Interviewer: A histidine on a helix stands out at this site. What surrounds it?

Designer: The target is a cyclase from Actinomycetota. Its histidine offers both a ring to pack against and a polar group to hydrogen-bond with. Around it are acidic and greasy helix residues, a strand, and a small loop rich in alanine. The binder is an antibody Fv. Everything here, structures and gains and losses alike, is a computed estimate, not a measurement.

Interviewer: Give me the sequences.

Designer: Binder residues carry H: or L: for their chain and are numbered straight along it; target residues have no prefix.
Target: MSTLLAIRHNVADFSVWRVSYDRAATIRATHGCTADSVFRSAEYPNDVFVTHEFPSHAQASAFVADPQLHKLMEVAGVASAPRFEIFDRA
Starting design: VH: EVQLVQSGAEVKKPGESLKISCKGSGYTFTVFRLGWVRQMPGKGLEWMGIIYVGNSEIRYSPSFQGQVTISADKSISTAYLQWSSLKASDTAMYYCAREIIVSESFDFWGQGTLVTVSS VL: DIVMTQSPDSLAVSLGERATINCKSSQSLRYGSNIIYKLAWYQQKPGQPPKLLIYWASIKFSGVPDRFSGSGSGTDFTLTISSLQAEDVAVYYCQQGPNEIITFGQGTKVEIK

The two are predicted to dock like this:
């Protein structure tokens, strides 16, 4: 059983944000993230869509609520409030 | 370490113009939004508007649209709130506050600028 | 145009006792899944600017004492001070902050009984 966390937000500068995103691998691993992917809108390349896989809904929820994640996103150049959605594998 | 330092108190007459400032330090000024909040004497907090310094996107509260101008000069890490013609009802404390885009909350606030408008 | 209504307008609580402040929004503050409600709480002491206490309804800002907690969902939110201290005498404000318009509640004054 696995859980998908979908994250959508704008970034000010993708190259700058990507460096911070890659550095956040430790926080993802701490919460048990097993896979991640980054997508850019074809029309608006600074509109990013990110997926993370977790073994459980509880782990995905704990990741979203982690203040360390929020601090990293603050300095990464996130340019809109992130939208988080959690889906369980059917 | 993070500081927002506002310009000093102002005593003005109705009809005069005014521009007050908020200088940020200890952080990357262009990564955050800066909001302006009014507090009339003995009253609560009122959001006036916000600027995303990195791209100069500005949003105003409907109550303040057309009443004030928000701007910034990122080369000196400074945001501004400006009136073209003050009214006595503009007498208030004015705060600038840094908004965390992720949470849409204000984590650091300036010390406030008291504006008094009277004859 | 989301209206934020706090209750009570003022509250007197004995030292060490629980203080509870309510905030009601005219519309749901849910953002995305049910784990995020865009509601913040601030403390303002006389002569000082506000300070952030809680964001996303329940997440404590860095450095905020453990006695402060936030809860609630949808339209109904609560700030709790589990054991009131003398330094907690202040006016408390809730704030909603969706991408468009930010509004504050009218404030709740907390005093020592």
């Amino acid at each position: 059983m696995s859980t998908l966390l979908a994250i959508r937000h704008n970034v000010a500068d993708f190259s700058v944000w990507r460096v911070s995103y890659d550095r956040a691998a430790t926080i993802r691993a701490t919460h048990g993230c097993t896979a991640d992917s980054v997508f850019r809108s074809a029309e608006y390349p600074n509109d990013v869509f990110v997926t993370h896989e977790f073994p459980s809904h509880a782990q995905a929820s704990a990741f979203v609520a982690d203040p360390q994640l929020h601090k990293l996103m603050e300095v990464a150049g996130v340019a809109s409030a992130p939208r988080f959605e959690i889906f369980d594998r059917a | 370490e993070v500081q927002l330092v506002q310009s000093g108190a102002e005593v003005k007459k109705p009809g005069e113009s005014l521009k007050i400032s908020c200088k940020g330090s200890g952080y990357t000024f262009t990564v955050f939004r800066l909001g302006w909040v009014r507090q009339m004497p003995g009253k609560g907090l009122e959001w006036m508007g916000i600027i995303y310094v990195g791209n100069s996107e500005i949003r105003y509260s409907p109550s303040f649209q057309g009443q004030v101008t928000i701007s910034a000069d990122k080369s000196i890490s400074t945001a501004y709130l400006q009136w073209s013609s003050l009214k006595a009802s503009d007498t208030a404390m004015y705060y600038c506050a840094r908004e965390i885009i992720v949470s849409e909350s204000f984590d650091f606030w300036g010390q406030g600028t008291l504006v008094t408008v009277s004859s | 145009d989301i209206v934020m209504t706090q209750s009570p307008d003022s509250l007197a609580v004995s030292l060490g006792e629980r203080a509870t402040i309510n905030c009601k929004s005219s519309q749901s503050l849910r953002y995305g899944s049910n784990i995020i409600y865009k509601l913040a709480w601030y403390q303002q002491k006389p002569g000082q600017p506000p300070k952030l206490l809680i964001y996303w309804a329940s997440i404590k800002f860095s450095g905020v004492p453990d006695r402060f907690s936030g809860s609630g969902s949808g339209t109904d939110f609560t700030l709790t001070i589990s054991s009131l201290q003398a330094e907690d005498v202040a006016v408390y404000y809730c704030q909603q902050g969706p991408n468009e318009i930010i509004t504050f509640g009218q404030g709740t004054k907390v005093e020592i009984k």
The histidine is H70, with M73 and E74 on its helix, A79 to P82 in the loop, and R83 to I86 on the strand. In the starting model, H:V102 and L:Y55 both reach H70.

Interviewer: Start in CDR-L1 with L:I36S. Does the swap weaken or strengthen the predicted association?

Designer: Neither; it's predicted to rank about level, so the baseline stays. L:I36 packs on V64 and F84, while the serine only grazes F84. Serine is smaller and more polar, so less greasy contact makes sense, but the contacts don't explain why the prediction holds steady.

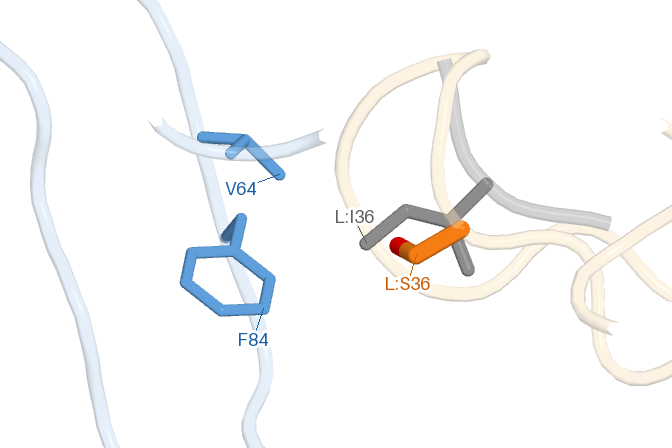
L:I36S in close-up, with the old side chain gray, the new one orange, and target residues V64 and F84 blue. Dashes in these pictures mark polar contacts in a single prediction; the text goes by what most predictions agree on, which may be fewer bonds.

Interviewer: Next, two neighbors in CDR-H3, H:I100N with H:I101M. Do they undermine what the baseline does well?

Designer: No, they build on it: the pair is predicted to bind better and becomes the baseline. H:I100 packs on E74; the asparagine hydrogen-bonds to it instead. H:M101 keeps A79, gives up packing on S80, and pairs backbone to backbone with A81. A polar side chain plausibly suits acidic E74 better than isoleucine does, though the two swaps aren't separated.

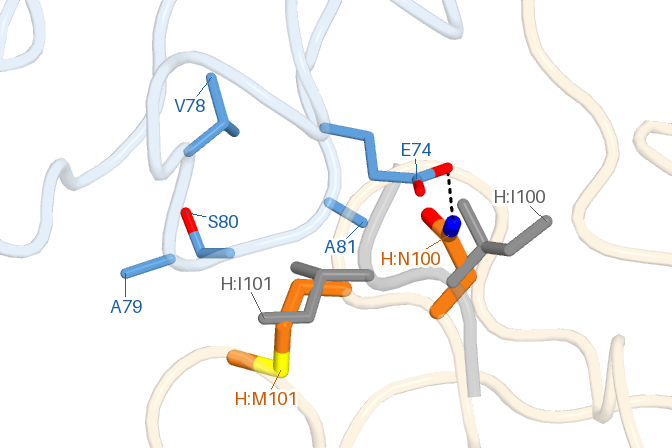
H:I100N and H:I101M beside target residues E74, V78, A79, S80 and A81.

Interviewer: Say what L:I35L with L:I59V does to the interaction.

Designer: It's predicted to loosen it, by a wide margin, so the baseline stays. L:I35, in CDR-L1, packs on V64, F84 and I86 and pairs backbone to backbone with F84. L:I59, in CDR-L2, packs on A65 and H70. With both changed, the model can't settle on a placement, so there are no new contacts to trust. Both swaps stay greasy, and nothing here shows which one does the damage.

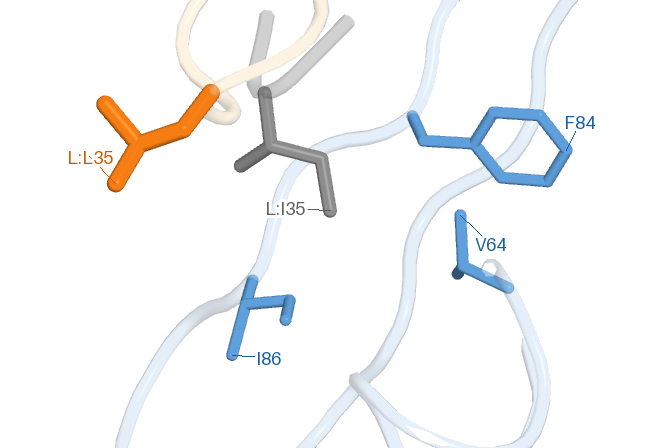
L:I35L laid onto the earlier design's pose, with target residues V64, F84 and I86.

Interviewer: Does H:F32S with H:Y52M reduce predicted binding?

Designer: No, it's expected to hold about level, and the baseline is unchanged. H:F32, in CDR-H1, loses its packing on E74 when it becomes serine. H:Y52, in CDR-H2, has no steady contact before or after. Elsewhere, H:V102 gains H70, and L:Y31 trades a backbone hydrogen bond to R83 for a side-chain one to the backbone of A81, plus packing on P82. L:S33 and L:N34 lose packing on E85 and R83. Gains and losses may roughly cancel.

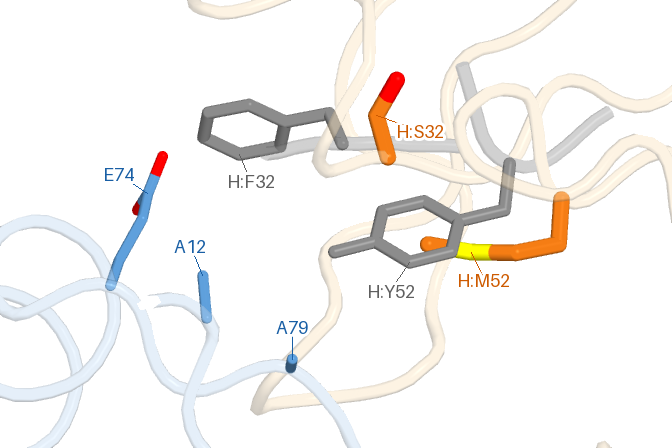
H:F32S and H:Y52M beside target residues A12, E74 and A79.

Interviewer: L:I35T comes with L:Y55H, a framework position. Weaker or stronger?

Designer: Much weaker, by prediction; the baseline stays. L:I35 sits among V64, F84 and I86, and L:Y55 packs on H70 and hydrogen-bonds to it. The changed pair gets no dependable placement. Threonine is more polar than isoleucine, a likely poor match for that greasy patch, but the histidine could be equally to blame.

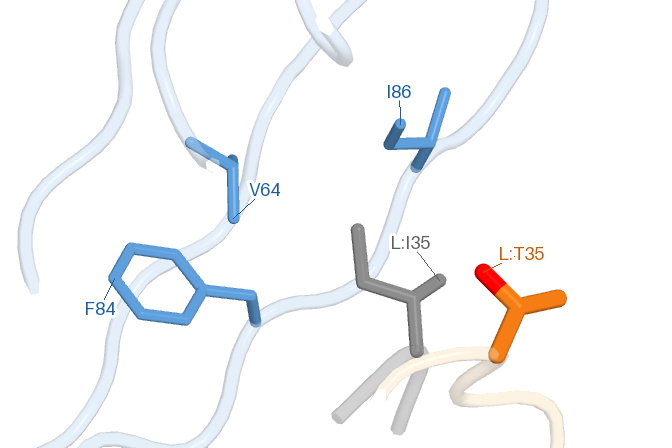
L:I35T laid onto the earlier design's pose, with target residues V64, F84 and I86.

Interviewer: Does L:S33G, in CDR-L1, undermine the baseline's strengths?

Designer: No, it's predicted to improve on them, and it becomes the baseline. That's surprising, because L:S33 packs on E85 and hydrogen-bonds to it, while the glycine only brushes R83, F84 and E85. H:V102 gains packing on H70, which may help, but the contacts don't fully account for the gain.

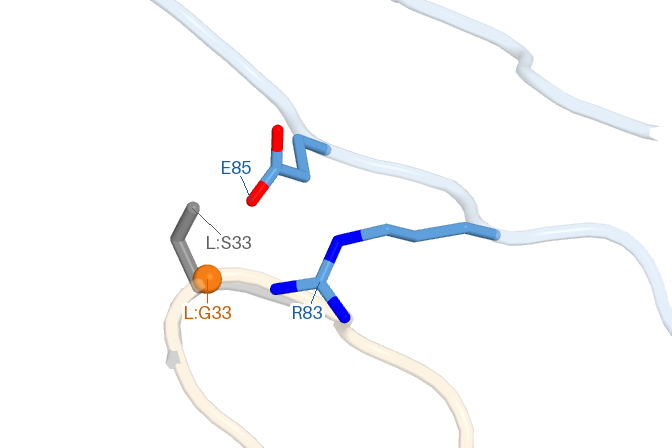
L:S33G beside target residues R83 and E85.

Interviewer: Say what H:E104Q, in CDR-H3, does.

Designer: Nothing notable; predicted binding holds and the baseline stays. Glutamate and glutamine both pack on A81, and L:W56 picks up P82. Alanine is uncharged, so losing the negative charge probably matters little here.

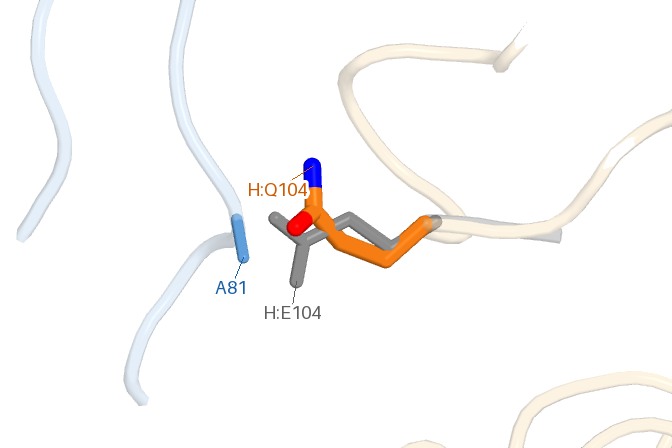
H:E104Q beside target residue A81.

Interviewer: Does H:V102L with L:I35M reduce predicted binding?

Designer: Yes, by a lot; the baseline stays. H:V102 packs on H70, M73, E74, V78 and P82, and leucine keeps only H70, M73 and P82. L:M35 keeps all its predecessor's contacts and adds S61. H:F32 also loses E74, and L:Y31 loses its backbone hydrogen bond to R83. The lost contacts fit the direction, but the two swaps can't be told apart.

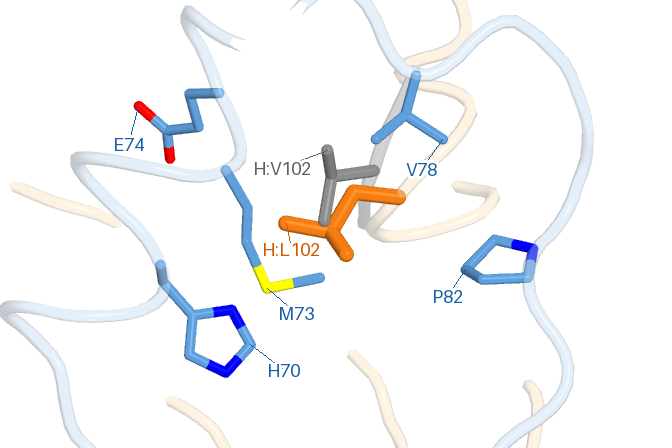
H:V102L beside target residues H70, M73, E74, V78 and P82.

Interviewer: L:G32S is also in CDR-L1. Weaker or stronger?

Designer: Weaker, by prediction, so the baseline stays. L:G32 only grazes R83, and the serine gains a backbone hydrogen bond to it. Meanwhile H:V102 loses its packing on H70. That loss may outweigh the new bond.

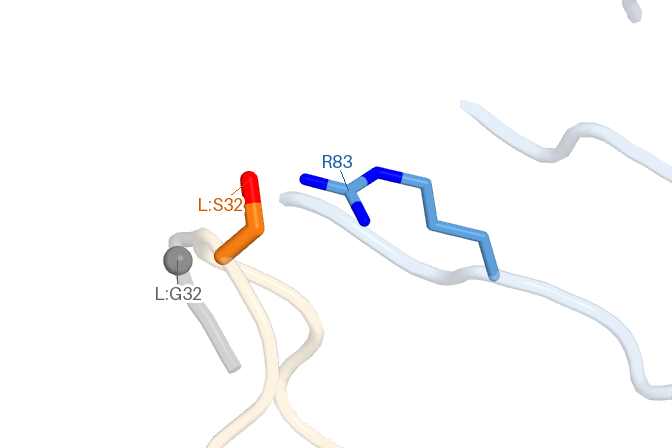
L:G32S beside target residue R83.

Interviewer: Does H:R98G with L:Y31R undermine the baseline?

Designer: Yes, badly, according to the prediction; it isn't carried forward. H:R98, in CDR-H3, sits lightly against E74, and glycine has no steady contact. L:R31 keeps the backbone hydrogen bond to R83. H:F32 and H:V102 both lose E74. Charge is a likely factor: one swap removes a positive group near acidic E74, and the other adds one near positive R83.

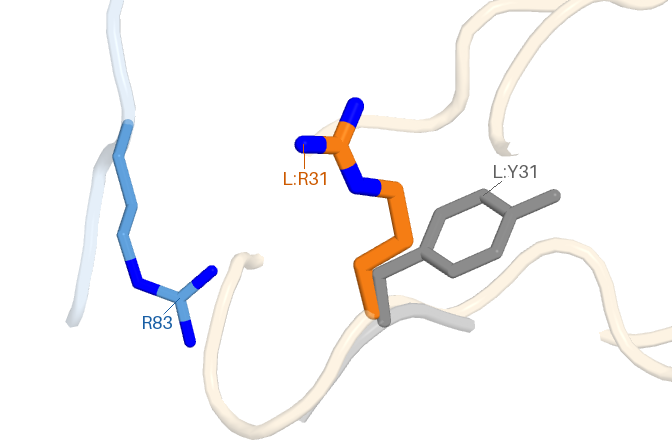
L:Y31R beside target residue R83.

Interviewer: Say what H:V102W with L:I59L does.

Designer: It's predicted to loosen the interaction, and the baseline stays. The tryptophan hydrogen-bonds to H70 and packs on it, L69, M73, E74, P82 and F84, but loses V78. L:L59 keeps A65 and loses H70. H:F32 and H:N100 lose E74, and L:I35 loses V64. Those losses may outweigh the tryptophan's gains.

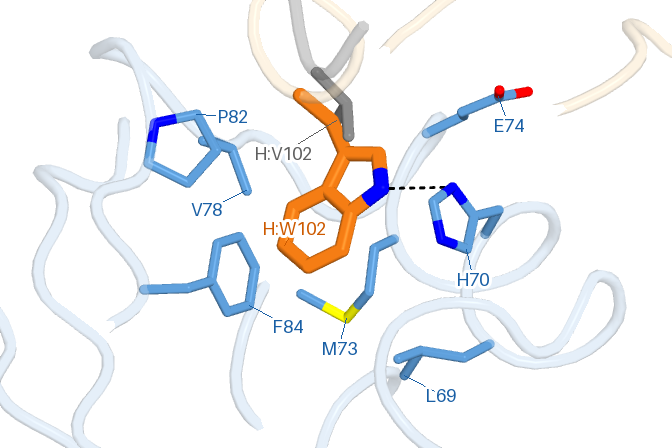
H:V102W beside target residues L69, H70, M73, E74, V78, P82 and F84.

Interviewer: Does H:F32R with L:Y55N reduce predicted binding?

Designer: Yes, sharply; the baseline stays. H:R32 forms a salt bridge with E74, but L:N55 has no steady contact, so the tyrosine's packing and hydrogen bond at H70 are gone. The whole pose shifts too. Asparagine has no aromatic ring to offer H70, a plausible part of the loss.

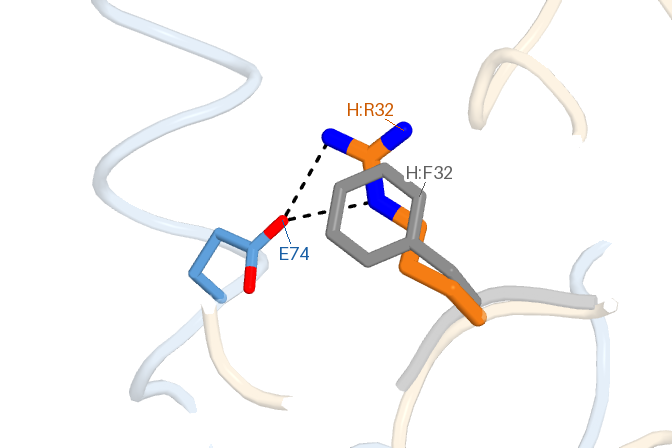
H:F32R, with the old binder laid onto the new pose, beside target residue E74.

Interviewer: H:V102W again, now with L:K38F in CDR-L1. Weaker or stronger?

Designer: Stronger, by prediction, and this becomes the baseline. H:W102 hydrogen-bonds to H70 and packs on it, M73, E74, V78, P82 and F84. L:K38 only grazes A81 and P82, whereas phenylalanine packs on both. H:V31 gains A12, H:M101 gains S80, and H:N100 now bonds to the backbone of E74 rather than its side chain. H:F32 still loses E74, and L:I35 loses V64. Greasy, aromatic phenylalanine probably suits A81 and P82 better than charged lysine.

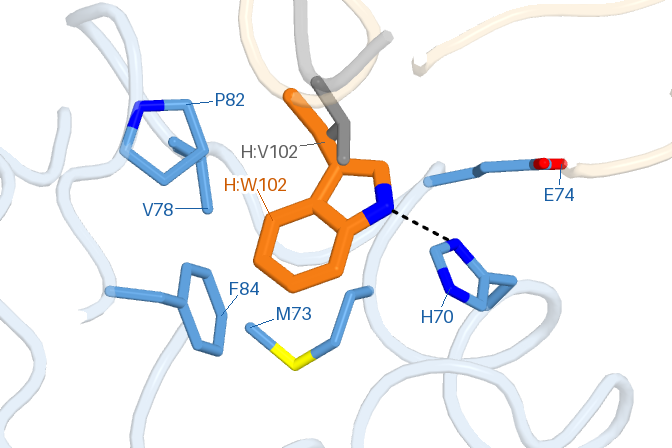
H:V102W beside target residues H70, M73, E74, V78, P82 and F84.

Interviewer: Does H:W102T alone undermine that?

Designer: Yes, severely, by prediction; the baseline stays. The model finds no reliable placement. Threonine is far smaller and has no aromatic ring, so it likely can't replace tryptophan's broad contact around H70.

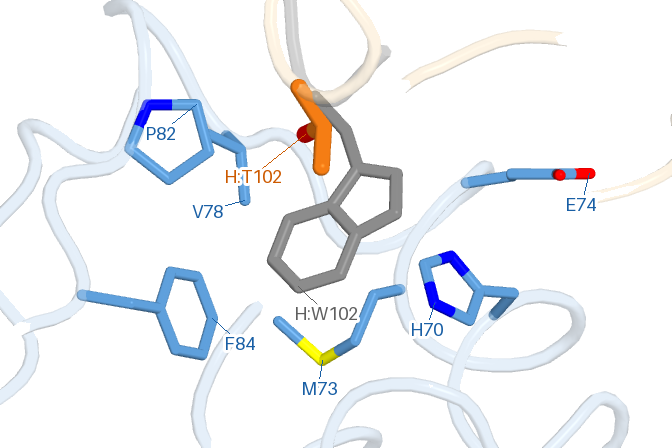
H:W102T laid onto the earlier design's pose, with target residues H70, M73, E74, V78, P82 and F84.

Interviewer: Say what H:W102V with L:G33K does.

Designer: It's predicted to loosen the interaction greatly, and the baseline stays. Again no placement is dependable. Valine gives up tryptophan's size, and lysine puts bulk and charge where glycine only brushes R83, F84 and E85. Either could be responsible.

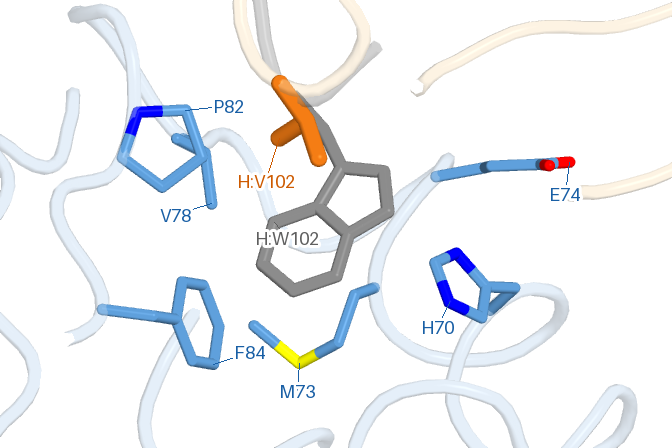
H:W102V laid onto the earlier design's pose, with target residues H70, M73, E74, V78, P82 and F84.

Interviewer: Does L:I36F with L:I59F reduce predicted binding?

Designer: Yes, plainly; the baseline stays. Yet L:F36 keeps F84, and L:F59 keeps A65 and H70. L:Y31 gains A81 and R83, and L:G33 gains a backbone hydrogen bond to E85, while L:Y55 loses packing on E74 and L:W56 loses P82. The contacts don't clearly explain the drop.

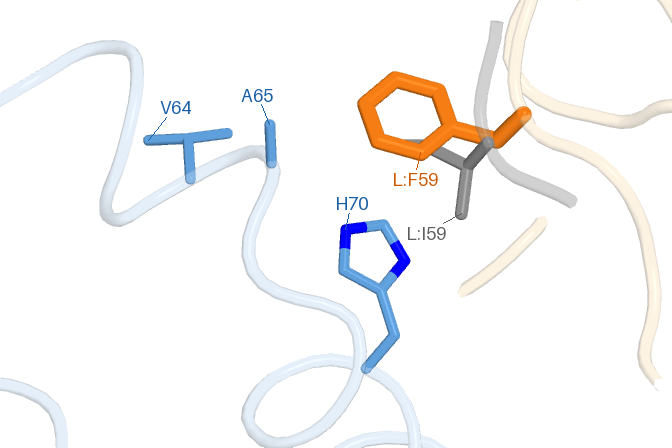
L:I59F beside target residues V64, A65 and H70.

Interviewer: And H:W102T with L:F38Y, weaker or stronger?

Designer: Far weaker, by prediction, so the baseline stands. There's no trustworthy placement here either. H:W102T alone does similar harm, so this design says little about tyrosine at L:38.

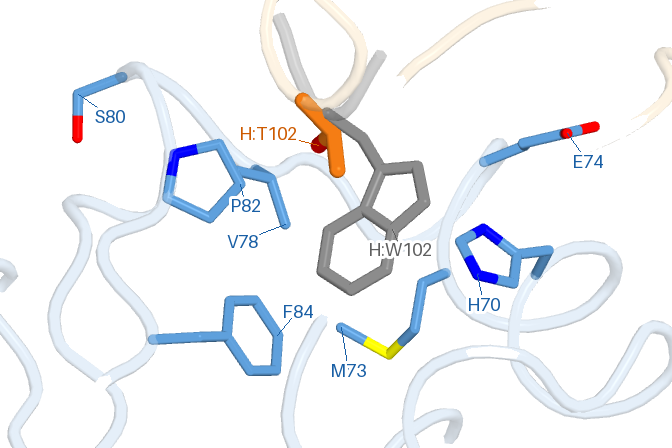
H:W102T laid onto the earlier design's pose, with target residues H70, M73, E74, V78, S80, P82 and F84.

Interviewer: Which design finishes best?

Designer: The one carrying H:I100N, H:I101M, H:V102W, L:S33G and L:K38F. It's predicted to bind far better than the start, with a confidently modelled interface.
Final design: VH: EVQLVQSGAEVKKPGESLKISCKGSGYTFTVFRLGWVRQMPGKGLEWMGIIYVGNSEIRYSPSFQGQVTISADKSISTAYLQWSSLKASDTAMYYCARENMWSESFDFWGQGTLVTVSS VL: DIVMTQSPDSLAVSLGERATINCKSSQSLRYGGNIIYFLAWYQQKPGQPPKLLIYWASIKFSGVPDRFSGSGSGTDFTLTISSLQAEDVAVYYCQQGPNEIITFGQGTKVEIK

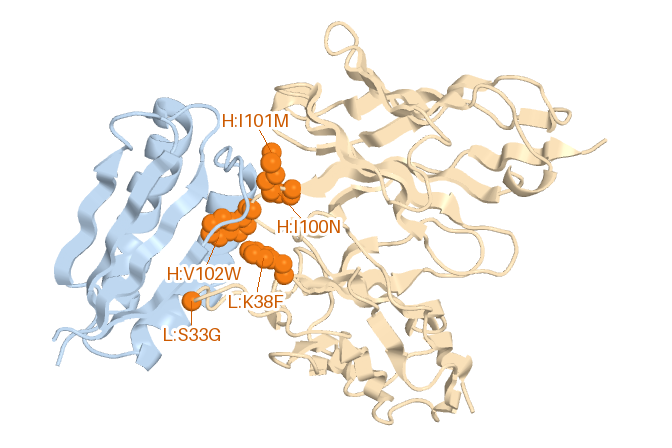
The whole final complex, target pale blue and binder pale orange, with side chains that differ from the start as orange spheres.

Interviewer: So what does this target want from a binder?

Designer: The predictions favor a large aromatic at H:102, packing around H70 and hydrogen-bonding to it. Its benefit depends on company: tryptophan gains alongside L:K38F but not alongside L:I59L. They also favor keeping L:Y55 on H70, and isoleucine at L:35 against F84 and I86, though every change at those two positions came with another swap. L:I59 looks worth keeping, with the same doubt.

At E74, polar H:N100 looks useful; a salt bridge from H:32 doesn't rescue its design. By the alanine loop, H:M101 and L:F38 add greasy contact, each tested only in a pair. Near R83, glycine is favored at L:32 and L:33, and added positive charge looks risky. L:I36S and H:E104Q appear tolerated, at least in the designs where they were tried. Above all, avoid shrinking H:W102 to threonine once it's in place: that swap alone is predicted to cost a great deal.